# Reading the interface of an AKAP13 minibinder

A phenylalanine juts from a helix in the DH domain of human A-kinase anchor protein 13 (AKAP13), offering a greasy ring among polar and charged neighbors. This domain is the target for a 92-residue minibinder. All structures and binding effects here are computed, not measured.

Target sequence: KRQEVIYELMQTEFHHVRTLKIMSGVYSQGMMADLLFEQQMVEKLFPCLDELISIHSQFFQRILERKKESLVDKSEKNFLIKRIGDVLVNQFSGENAERLKKTYGKFCGQHNQSVNYFKDLYAKDKRFQAFVKKKMSSSVVRRLGIPECILLVTQRITKYPVLFQRILQCTKDNEVEQEDLAQSLSLVKDVIGAVDSK

Starting binder: GPRLYQKEMEKMADEAFDIAEDSFEKDFESDTGKKLFSLFDQIEGVFYKWDFFSDKYEDDDSDAVKAKQEELYLILKRKFNELKKVLNEALQ

Co-folded model of the target and the binder:
């Protein structure tokens, strides 16, 4: 069960990075290139997008590297990840925590404004409406619209406590890992609290 | 002009996504999972370049535009074939 929760963390982080890349590569770039929006106008929909991509791509890569490192434990099968708590502590402490607080504080603080701006554009600008419909019809986009992307990003950090708690509950006979997971849970709750106060 | 190869490229990108998504639950060697994810990411990157290029030159039917669309298609196809090879070797 522990490995299943860790793979759920990996799978959902992969989906989050992909949502961010759709926001950037399909919607942001398309609005600027095809509809000639200035970057400042696009940032009203997607504040801090490049930083979000950087943060989450790096986090996902660190998790993948930990899976690779787990191959050196010859007493276990290659696919068993015995230590993840230190990776999670690193992500939600120090400089990484400050990056998360700043970017999510701005993104979540603008959430309602971004959605309202989308709604106004979609209703009033026929070129924008046609552009969005065209991009959503692509199977690669899997019908993710701009409001859905914004919502998914806003909600991501609130999903981590449940995942970290489930990993901790499934962790037996490993005090160092249990301590790191408990610390990671405390740290992510602090980040969420800081984002919520903004 | 027509968006040459769109249907084939979308199908390959969609299948690559499914393969990458499924790889996290498989009992593959960890390097295999990283290879599959990397190839998927490269495939999506090529698709986005093709999509951007095709939108930018939508009104241009020149042979140069068609040649660039084909170039990007062949790059994506080559990466997709490598992704399938990595997957098939891992399943043996």
């Amino acid at each position: 069960k522990r490995q299943e929760v860790i793979y759920e963390l990996m799978q959902t982080e992969f989906h989050h990075v992909r949502t961010l890349k759709i926001m950037s590569g399909v919607y942001s770039q398309g609005m600027m290139a095809d509809l000639l929006f200035e970057q400042q106008m696009v940032e009203k929909l997607f504040p801090c997008l490049d930083e979000l991509i950087s943060i989450h791509s790096q986090f996902f890569q660190r998790i993948l590297e930990r899976k690779k490192e787990s191959l050196v434990d010859k007493s276990e099968k290659n696919f068993l990840i015995k230590r993840i708590g230190d990776v999670l502590v690193n992500q939600f402490s120090g400089e990484n925590a400050e990056r998360l607080k700043k970017t999510y504080g701005k993104f979540c603080g603008q959430h309602n404004q971004s959605v309202n701006y989308f709604k106004d554009l979609y209703a009033k600008d026929k070129r924008f409406q046609a552009f969005v419909k065209k991009k959503m019809s692509s199977s690669v986009v899997r019908r993710l619209g701009i409001p859905e992307c914004i919502l998914l990003v806003t909600q991501r950090i609130t999903k981590y406590p449940v995942l970290f708690q489930r990993i901790l509950q499934c962790t037996k006979d490993n005090e160092v890992e249990q301590e790191d997971l408990a610390q990671s849970l405390s740290l992510v709750k602090d980040v969420i609290g800081a984002v919520d106060s903004k | 002009g027509p968006r040459l190869y769109q249907k084939e490229m979308e199908k390959m990108a969609d299948e690559a996504f499914d393969i990458a998504e499924d790889s996290f639950e498989k009992d593959f060697e960890s390097d295999t999972g990283k290879k599959l994810f990397s190839l998927f990411d490269q495939i999506e990157g090529v698709f986005y370049k093709w999509d951007f290029f095709s939108d930018k030159y939508e009104d241009d039917d020149s042979d140069a535009v068609k040649a660039k669309q084909e170039e990007l298609y062949l790059i994506l196809k080559r990466k997709f074939n490598e992704l399938k090879k990595v997957l098939n070797e891992a399943l043996q």

That ring is the target's Phe14. Each round makes replacements in the working design, the best binder so far, and is judged against it.

## Round 1: Phe17→Tyr

Binder Phe17 rests against target Phe14, His15, Arg18 and Arg142. How does binding compare after Phe17→Tyr?

It is predicted to be comparable, so Phe17 stays. Tyrosine keeps those neighbors and adds a hydrogen bond to His15, apparently worth little.

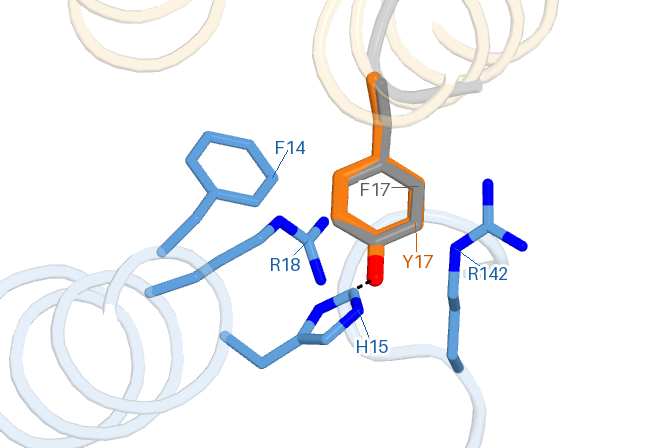
Phe17→Tyr, with the old side chain gray, the new one orange, and target Phe14, His15, Arg18 and Arg142 blue. Each close-up shows one of several predicted models, with close polar atoms joined by dashes; only those that persist from model to model count as bonds in the text.

## Round 2: Phe24→Trp/Glu25→Val

Binder Phe24 nestles among target Met10, Gln11, Phe14, Phe60 and Leu64, while Glu25 grazes target Tyr7 and Gln11. Does Phe24→Trp/Glu25→Val improve binding?

No, predicted binding is far worse, and the pair is dropped. The binder cannot be placed reliably. Tryptophan may be too bulky here, though valine could share the blame.

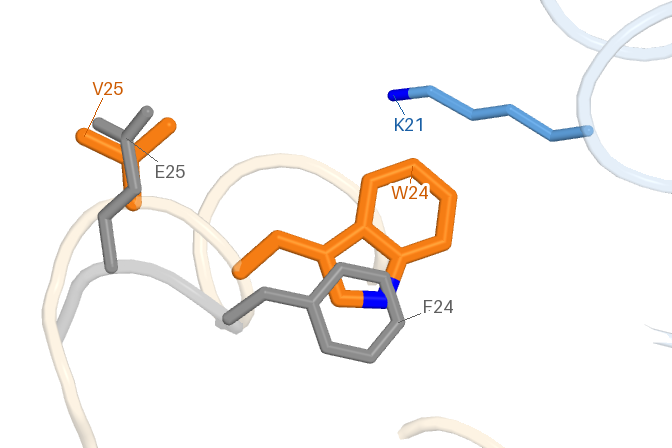
Phe24→Trp/Glu25→Val, with the old binder laid onto the new pose and target Lys21 drawn.

## Round 3: Glu29→Ser/Phe52→Asn

The binder's loop residue Glu29 has no lasting partner, and Phe52, on its second helix, touches target Ala33. Is there any benefit from Glu29→Ser/Phe52→Asn?

Yes, a large predicted benefit, and both are kept. Ser29 meets target Phe79, and neighboring loop residues gain hydrogen bonds to target Lys67, Asn78 and Phe79. Asn52 hydrogen-bonds to target Lys135 and the Gly25 backbone. Either replacement could drive the gain.

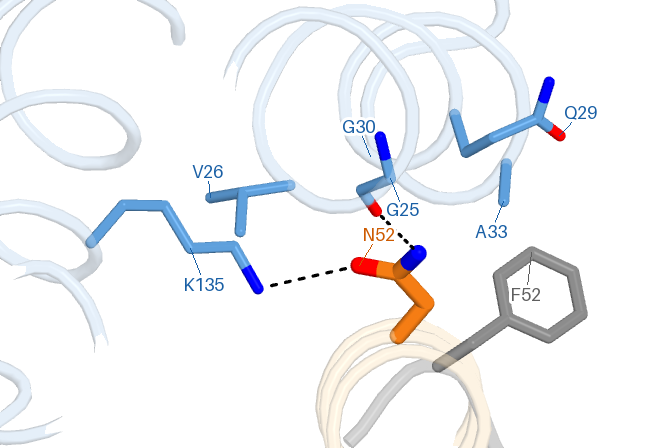
Phe52→Asn beside target Gly25, Ala33 and Lys135.

## Round 4: Glu44→Met

Binder Glu44 forms a salt bridge with target Arg18. Is it true that Glu44→Met weakens binding?

Yes, predicted binding is far poorer, so Glu44 stays. Methionine touches target Val140 instead, and losing the charge pair probably explains the drop.

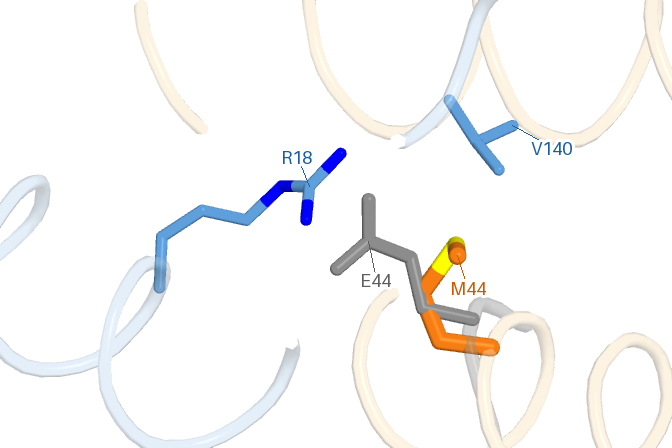
Glu44→Met beside target Arg18 and Val140.

## Round 5: Asn52→His

Binder Asn52 links the target's Gly25 backbone and Lys135. Which way does Asn52→His shift affinity?

Downward, in the prediction, so Asn52 remains. Histidine keeps both bonds and reaches target Val26 and Asp34, but the binder's loop loses contacts with target Lys67 and Phe79. The larger ring may shift how the binder sits.

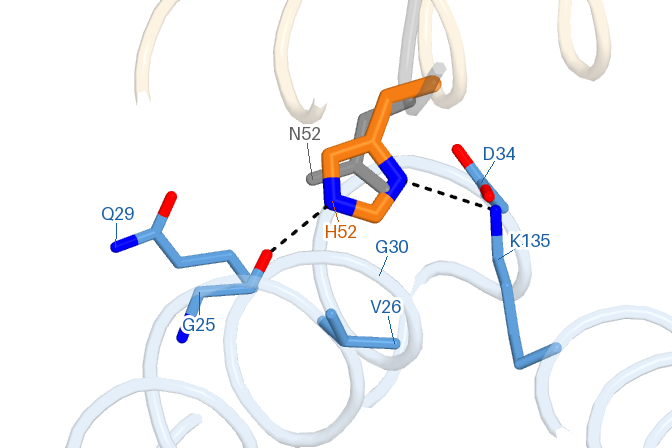
Asn52→His beside target Gly25, Val26, Asp34 and Lys135.

## Round 6: Glu21→His/Phe24→Ile

On the binder's first helix, Glu21 hydrogen-bonds to target His15, and both it and Phe24 touch target Phe14. Should Glu21→His/Phe24→Ile enhance or reduce affinity?

It is expected to do neither and is set aside. Histidine preserves the His15 bond, while isoleucine loses target Phe60 but retains Met10, Gln11 and Phe14. Each seems an adequate stand-in.

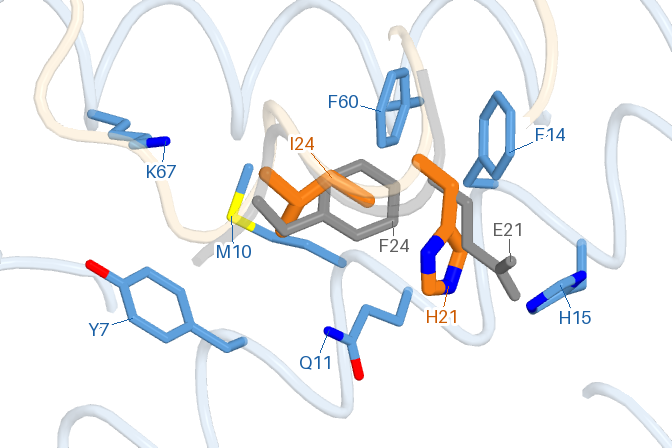
Glu21→His/Phe24→Ile beside target Met10, Gln11, Phe14, His15 and Phe60.

## Round 7: Ala13→Val/Glu21→Leu

Binder Ala13 skims target Val140, and Glu21 bonds to target His15. How does Ala13→Val/Glu21→Leu compare with the working design?

Modelled binding is far worse, and neither is kept. Valine contacts Val140, while leucine lies against target Gln11 and Phe14 but cannot hydrogen-bond to His15. Since histidine kept that bond and was tolerated, its loss is a plausible cause, although valine may contribute.

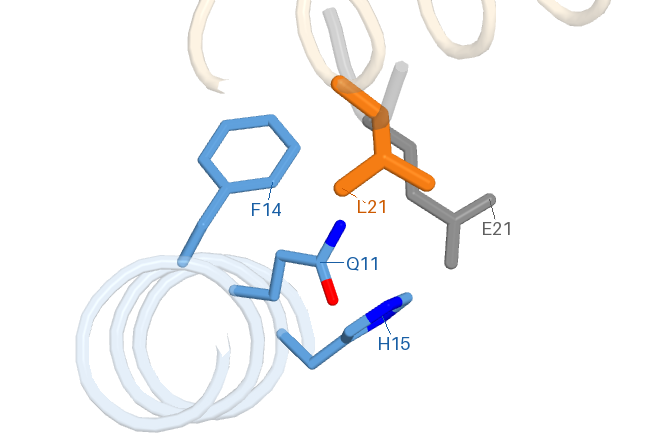
Glu21→Leu beside target Gln11, Phe14 and His15.

## Round 8: Ser30→Gly/Tyr48→Phe

Binder Ser30 touches target Glu65, and Tyr48 covers target Gly25, Val26 and Val140. Does Ser30→Gly/Tyr48→Phe strengthen binding?

No, it is predicted to be slightly worse and is dropped. Phenylalanine keeps the ring's contacts, while glycine only brushes target Lys68. Flexible glycine may loosen the start of the binder's second helix, but its effect is not isolated.

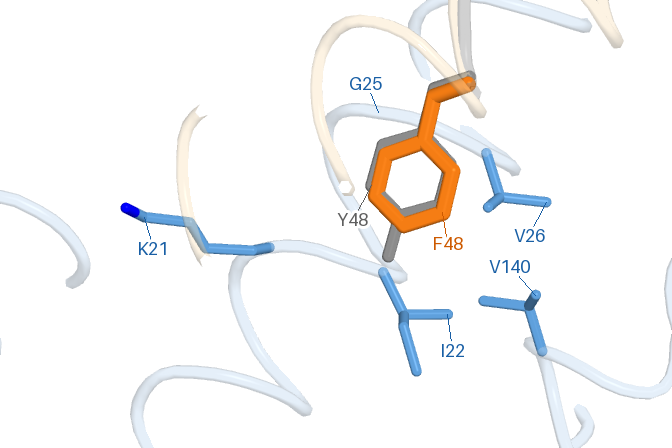
Tyr48→Phe beside target Gly25, Val26 and Val140.

## Round 9: Asp41→Phe

Binder Asp41 makes a salt bridge with target Lys21. Is anything gained from Asp41→Phe?

Yes, predicted binding improves, and Phe41 joins the working design. Its ring settles against target Phe14, Val17, Arg18 and Lys21. Burying this surface, including the carbon stems of arginine and lysine, likely outweighs the lost bridge.

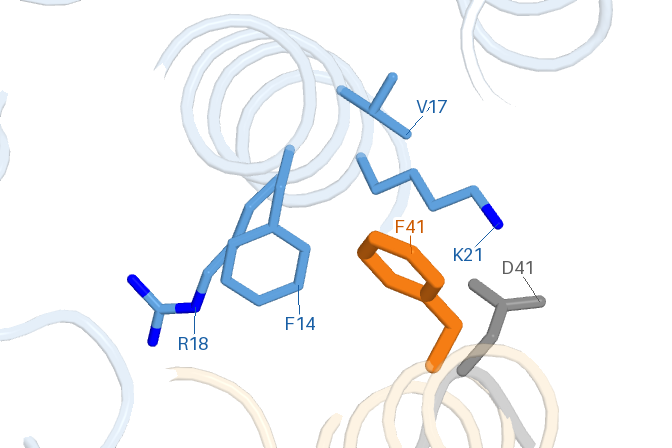
Asp41→Phe beside target Phe14, Val17, Arg18 and Lys21.

## Round 10: Asp14→Glu

Binder Asp14 pairs with the charge of target Arg142. Does the Asp14→Glu variant bind more poorly?

No, computed binding is comparable, and Asp14 stays. The longer acid trades the salt bridge for a hydrogen bond to target Ser139, seemingly an even exchange.

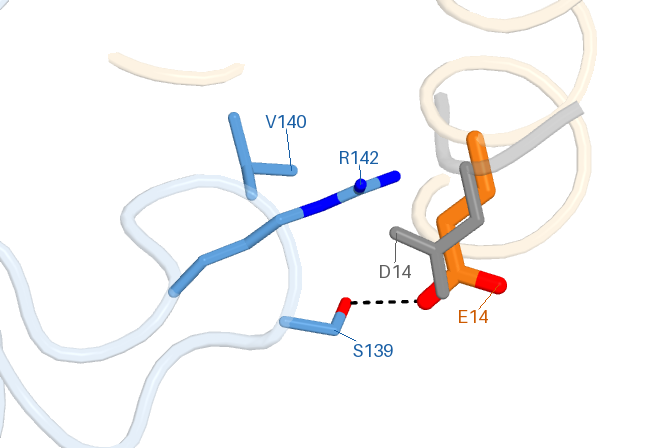
Asp14→Glu beside target Ser139, Val140 and Arg142.

## Round 11: Phe40→Leu

Binder Phe40 leans on target Phe14 and Arg18. In which direction does Phe40→Leu move affinity?

Predicted affinity hardly moves, so Phe40 remains. Leucine gives up Arg18 but still reaches Phe14, suggesting that a smaller hydrophobic group suffices.

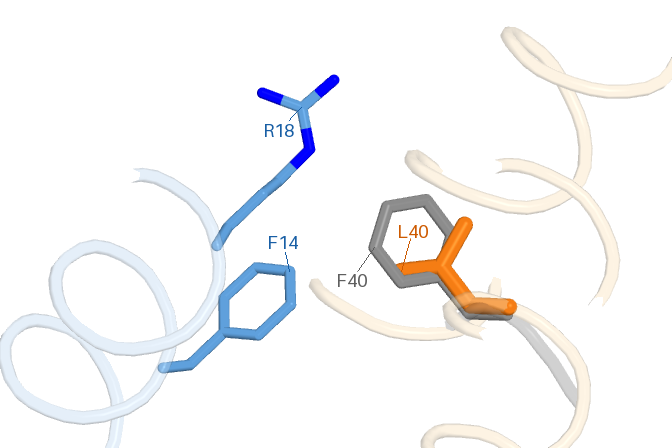
Phe40→Leu beside target Phe14 and Arg18.

## Round 12: Asp14→Glu/Phe47→Tyr

Binder Asp14 bridges to target Arg142, and Phe47 touches target Val140. Is Asp14→Glu/Phe47→Tyr likely to raise or lower affinity?

Neither is expected, and the pair is left out. Glutamate again bonds to target Ser139, while tyrosine keeps Val140 and hydrogen-bonds to target Ser138. These bonds may merely replace ones made with water.

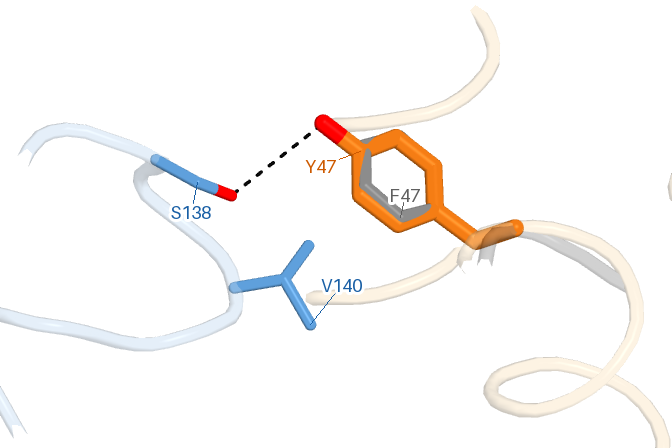
Phe47→Tyr beside target Ser138 and Val140.

## Round 13: Gly33→Leu/Tyr48→Phe

Binder Gly33 makes no consistent contact, while Tyr48 now covers target Ile22, Gly25, Val26 and Val140. How does binding compare after Gly33→Leu/Tyr48→Phe?

It is predicted to be better, and both carry forward. Leucine reaches target Leu64 and Lys67, and phenylalanine keeps tyrosine's neighbors. The added leucine packing is the likelier cause, though neither replacement is tested alone.

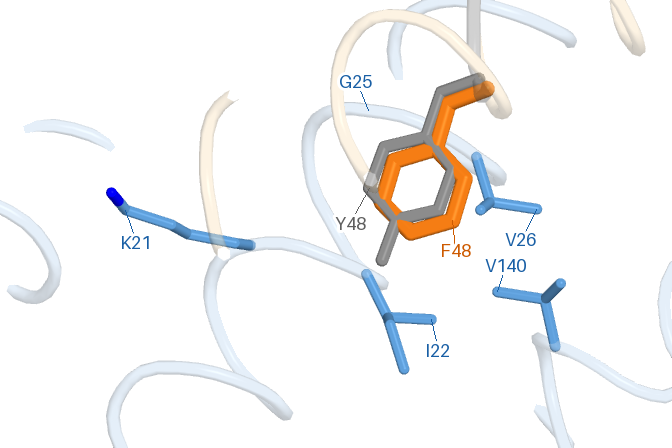
Tyr48→Phe beside target Ile22, Gly25, Val26 and Val140.

## Round 14: Glu25→Asp/Phe47→Tyr

Binder Glu25 now lies against target Tyr7, and Phe47 against target Val140. Does Glu25→Asp/Phe47→Tyr tighten binding?

No, modelled binding stays about the same, and neither is adopted. Aspartate leaves Tyr7 and just grazes target Lys77. Tyrosine again bonds to target Ser138 without evident reward.

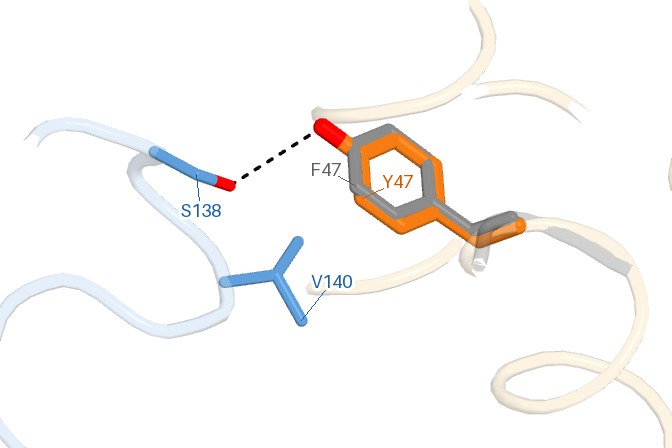
Phe47→Tyr with target Ser138 and Val140.

## Round 15: Phe40→Arg/Asn52→Trp

Binder Phe40 contacts target Phe14 and Arg18, and Asn52 bonds to target Gly25 and Lys135. Does Phe40→Arg/Asn52→Trp bring any benefit?

None: it is a large predicted liability and is discarded. No trustworthy bound arrangement emerges. Arginine might repel Arg18, and tryptophan might crowd the surface near Gly25, but there are no contacts to confirm either idea.

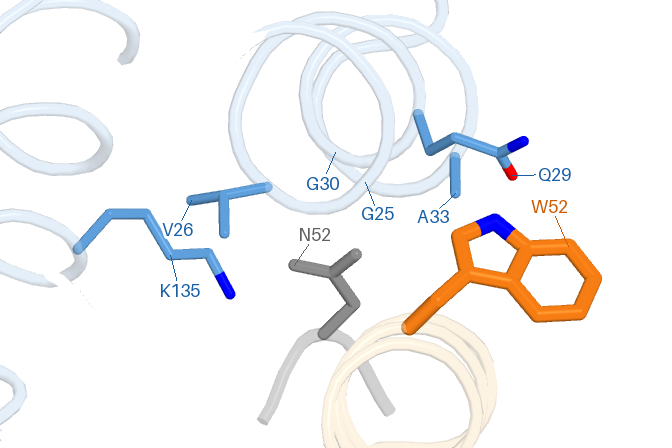
Asn52→Trp with target Gly25, Ala33 and Lys135.

## Round 16: Asp31→Gln/Glu58→Trp

Binder Asp31 now lacks a regular partner, while Glu58, in a loop, forms a salt bridge with target Lys134. Is binding weaker with Asp31→Gln/Glu58→Trp?

No, it is predicted to be comparable, and the working design stands. Neither new residue holds on to the target, so this bridge appears dispensable.

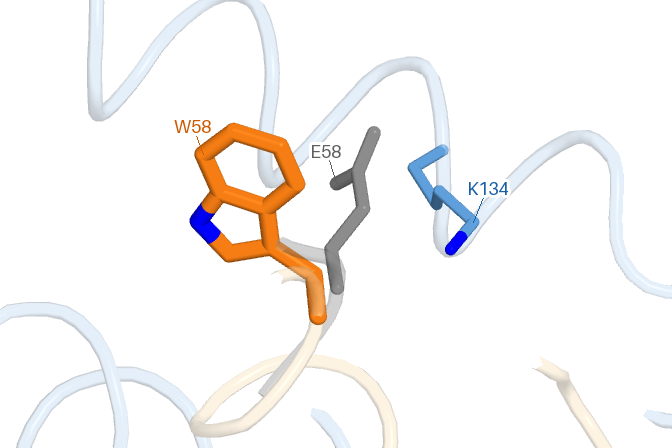
Glu58→Trp with target Lys134.

## Round 17: Phe28→Leu/Asn52→Ser

The backbone of binder Phe28 bonds to target Lys67, and Asn52 links target Gly25 and Lys135. Which way does Phe28→Leu/Asn52→Ser push affinity?

Neither way, by prediction, so the pair is not kept. Leucine preserves the backbone bond, and serine hydrogen-bonds to target Asp34 instead. A small polar residue seems to suit position 52 even with a different partner.

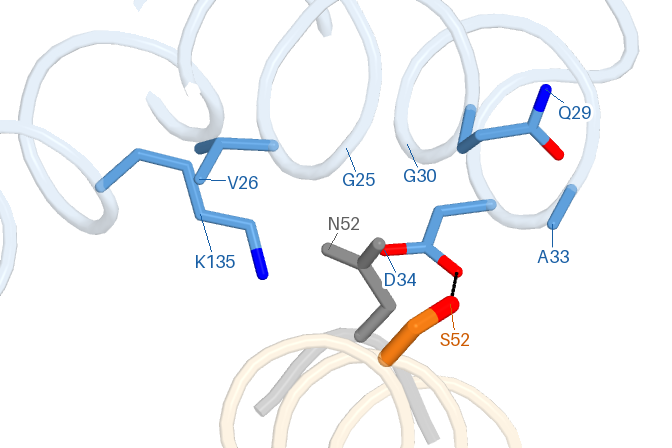
Asn52→Ser beside target Gly25, Asp34 and Lys135.

## Which design ranks highest?

The round 13 design does. It carries Glu29→Ser/Gly33→Leu/Asp41→Phe/Tyr48→Phe/Phe52→Asn and is predicted to bind far better than the start, with a confidently modelled interface.

Final binder: GPRLYQKEMEKMADEAFDIAEDSFEKDFSSDTLKKLFSLFFQIEGVFFKWDNFSDKYEDDDSDAVKAKQEELYLILKRKFNELKKVLNEALQ

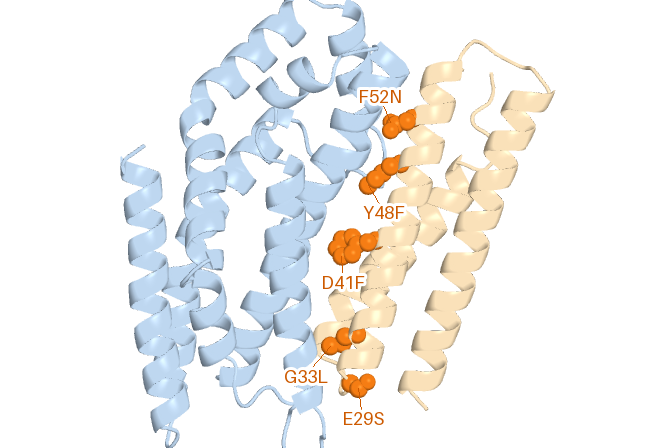
The final complex, with the target pale blue, the binder pale orange, and side chains that differ from the start as orange spheres.

## What does this target want from a binder?

The predictions favor hydrophobic cover around target Phe14, supplied by binder Phe17, Phe24, Phe37, Phe40 and Phe41. Binder Leu33 extends it toward target Leu64, and rings at 47 and 48 cover target Val140. Isoleucine at 24 and leucine at 40 appear tolerable.

They also favor particular polar groups on the binder: glutamate at 44 facing target Arg18, a hydrogen-bonding residue at 21 facing target His15, and a small polar residue at 52, accompanied by Ser29 in the loop. Salt bridges differ in value, since those from binder positions 14, 41 and 58 can go without predicted harm.

The clearest things to avoid are losing the acid at 44 and placing a bulky ring at 52. Tryptophan at 24, leucine at 21, arginine at 40 and, mildly, glycine at 30 also look unfavorable, though each is seen only alongside another replacement.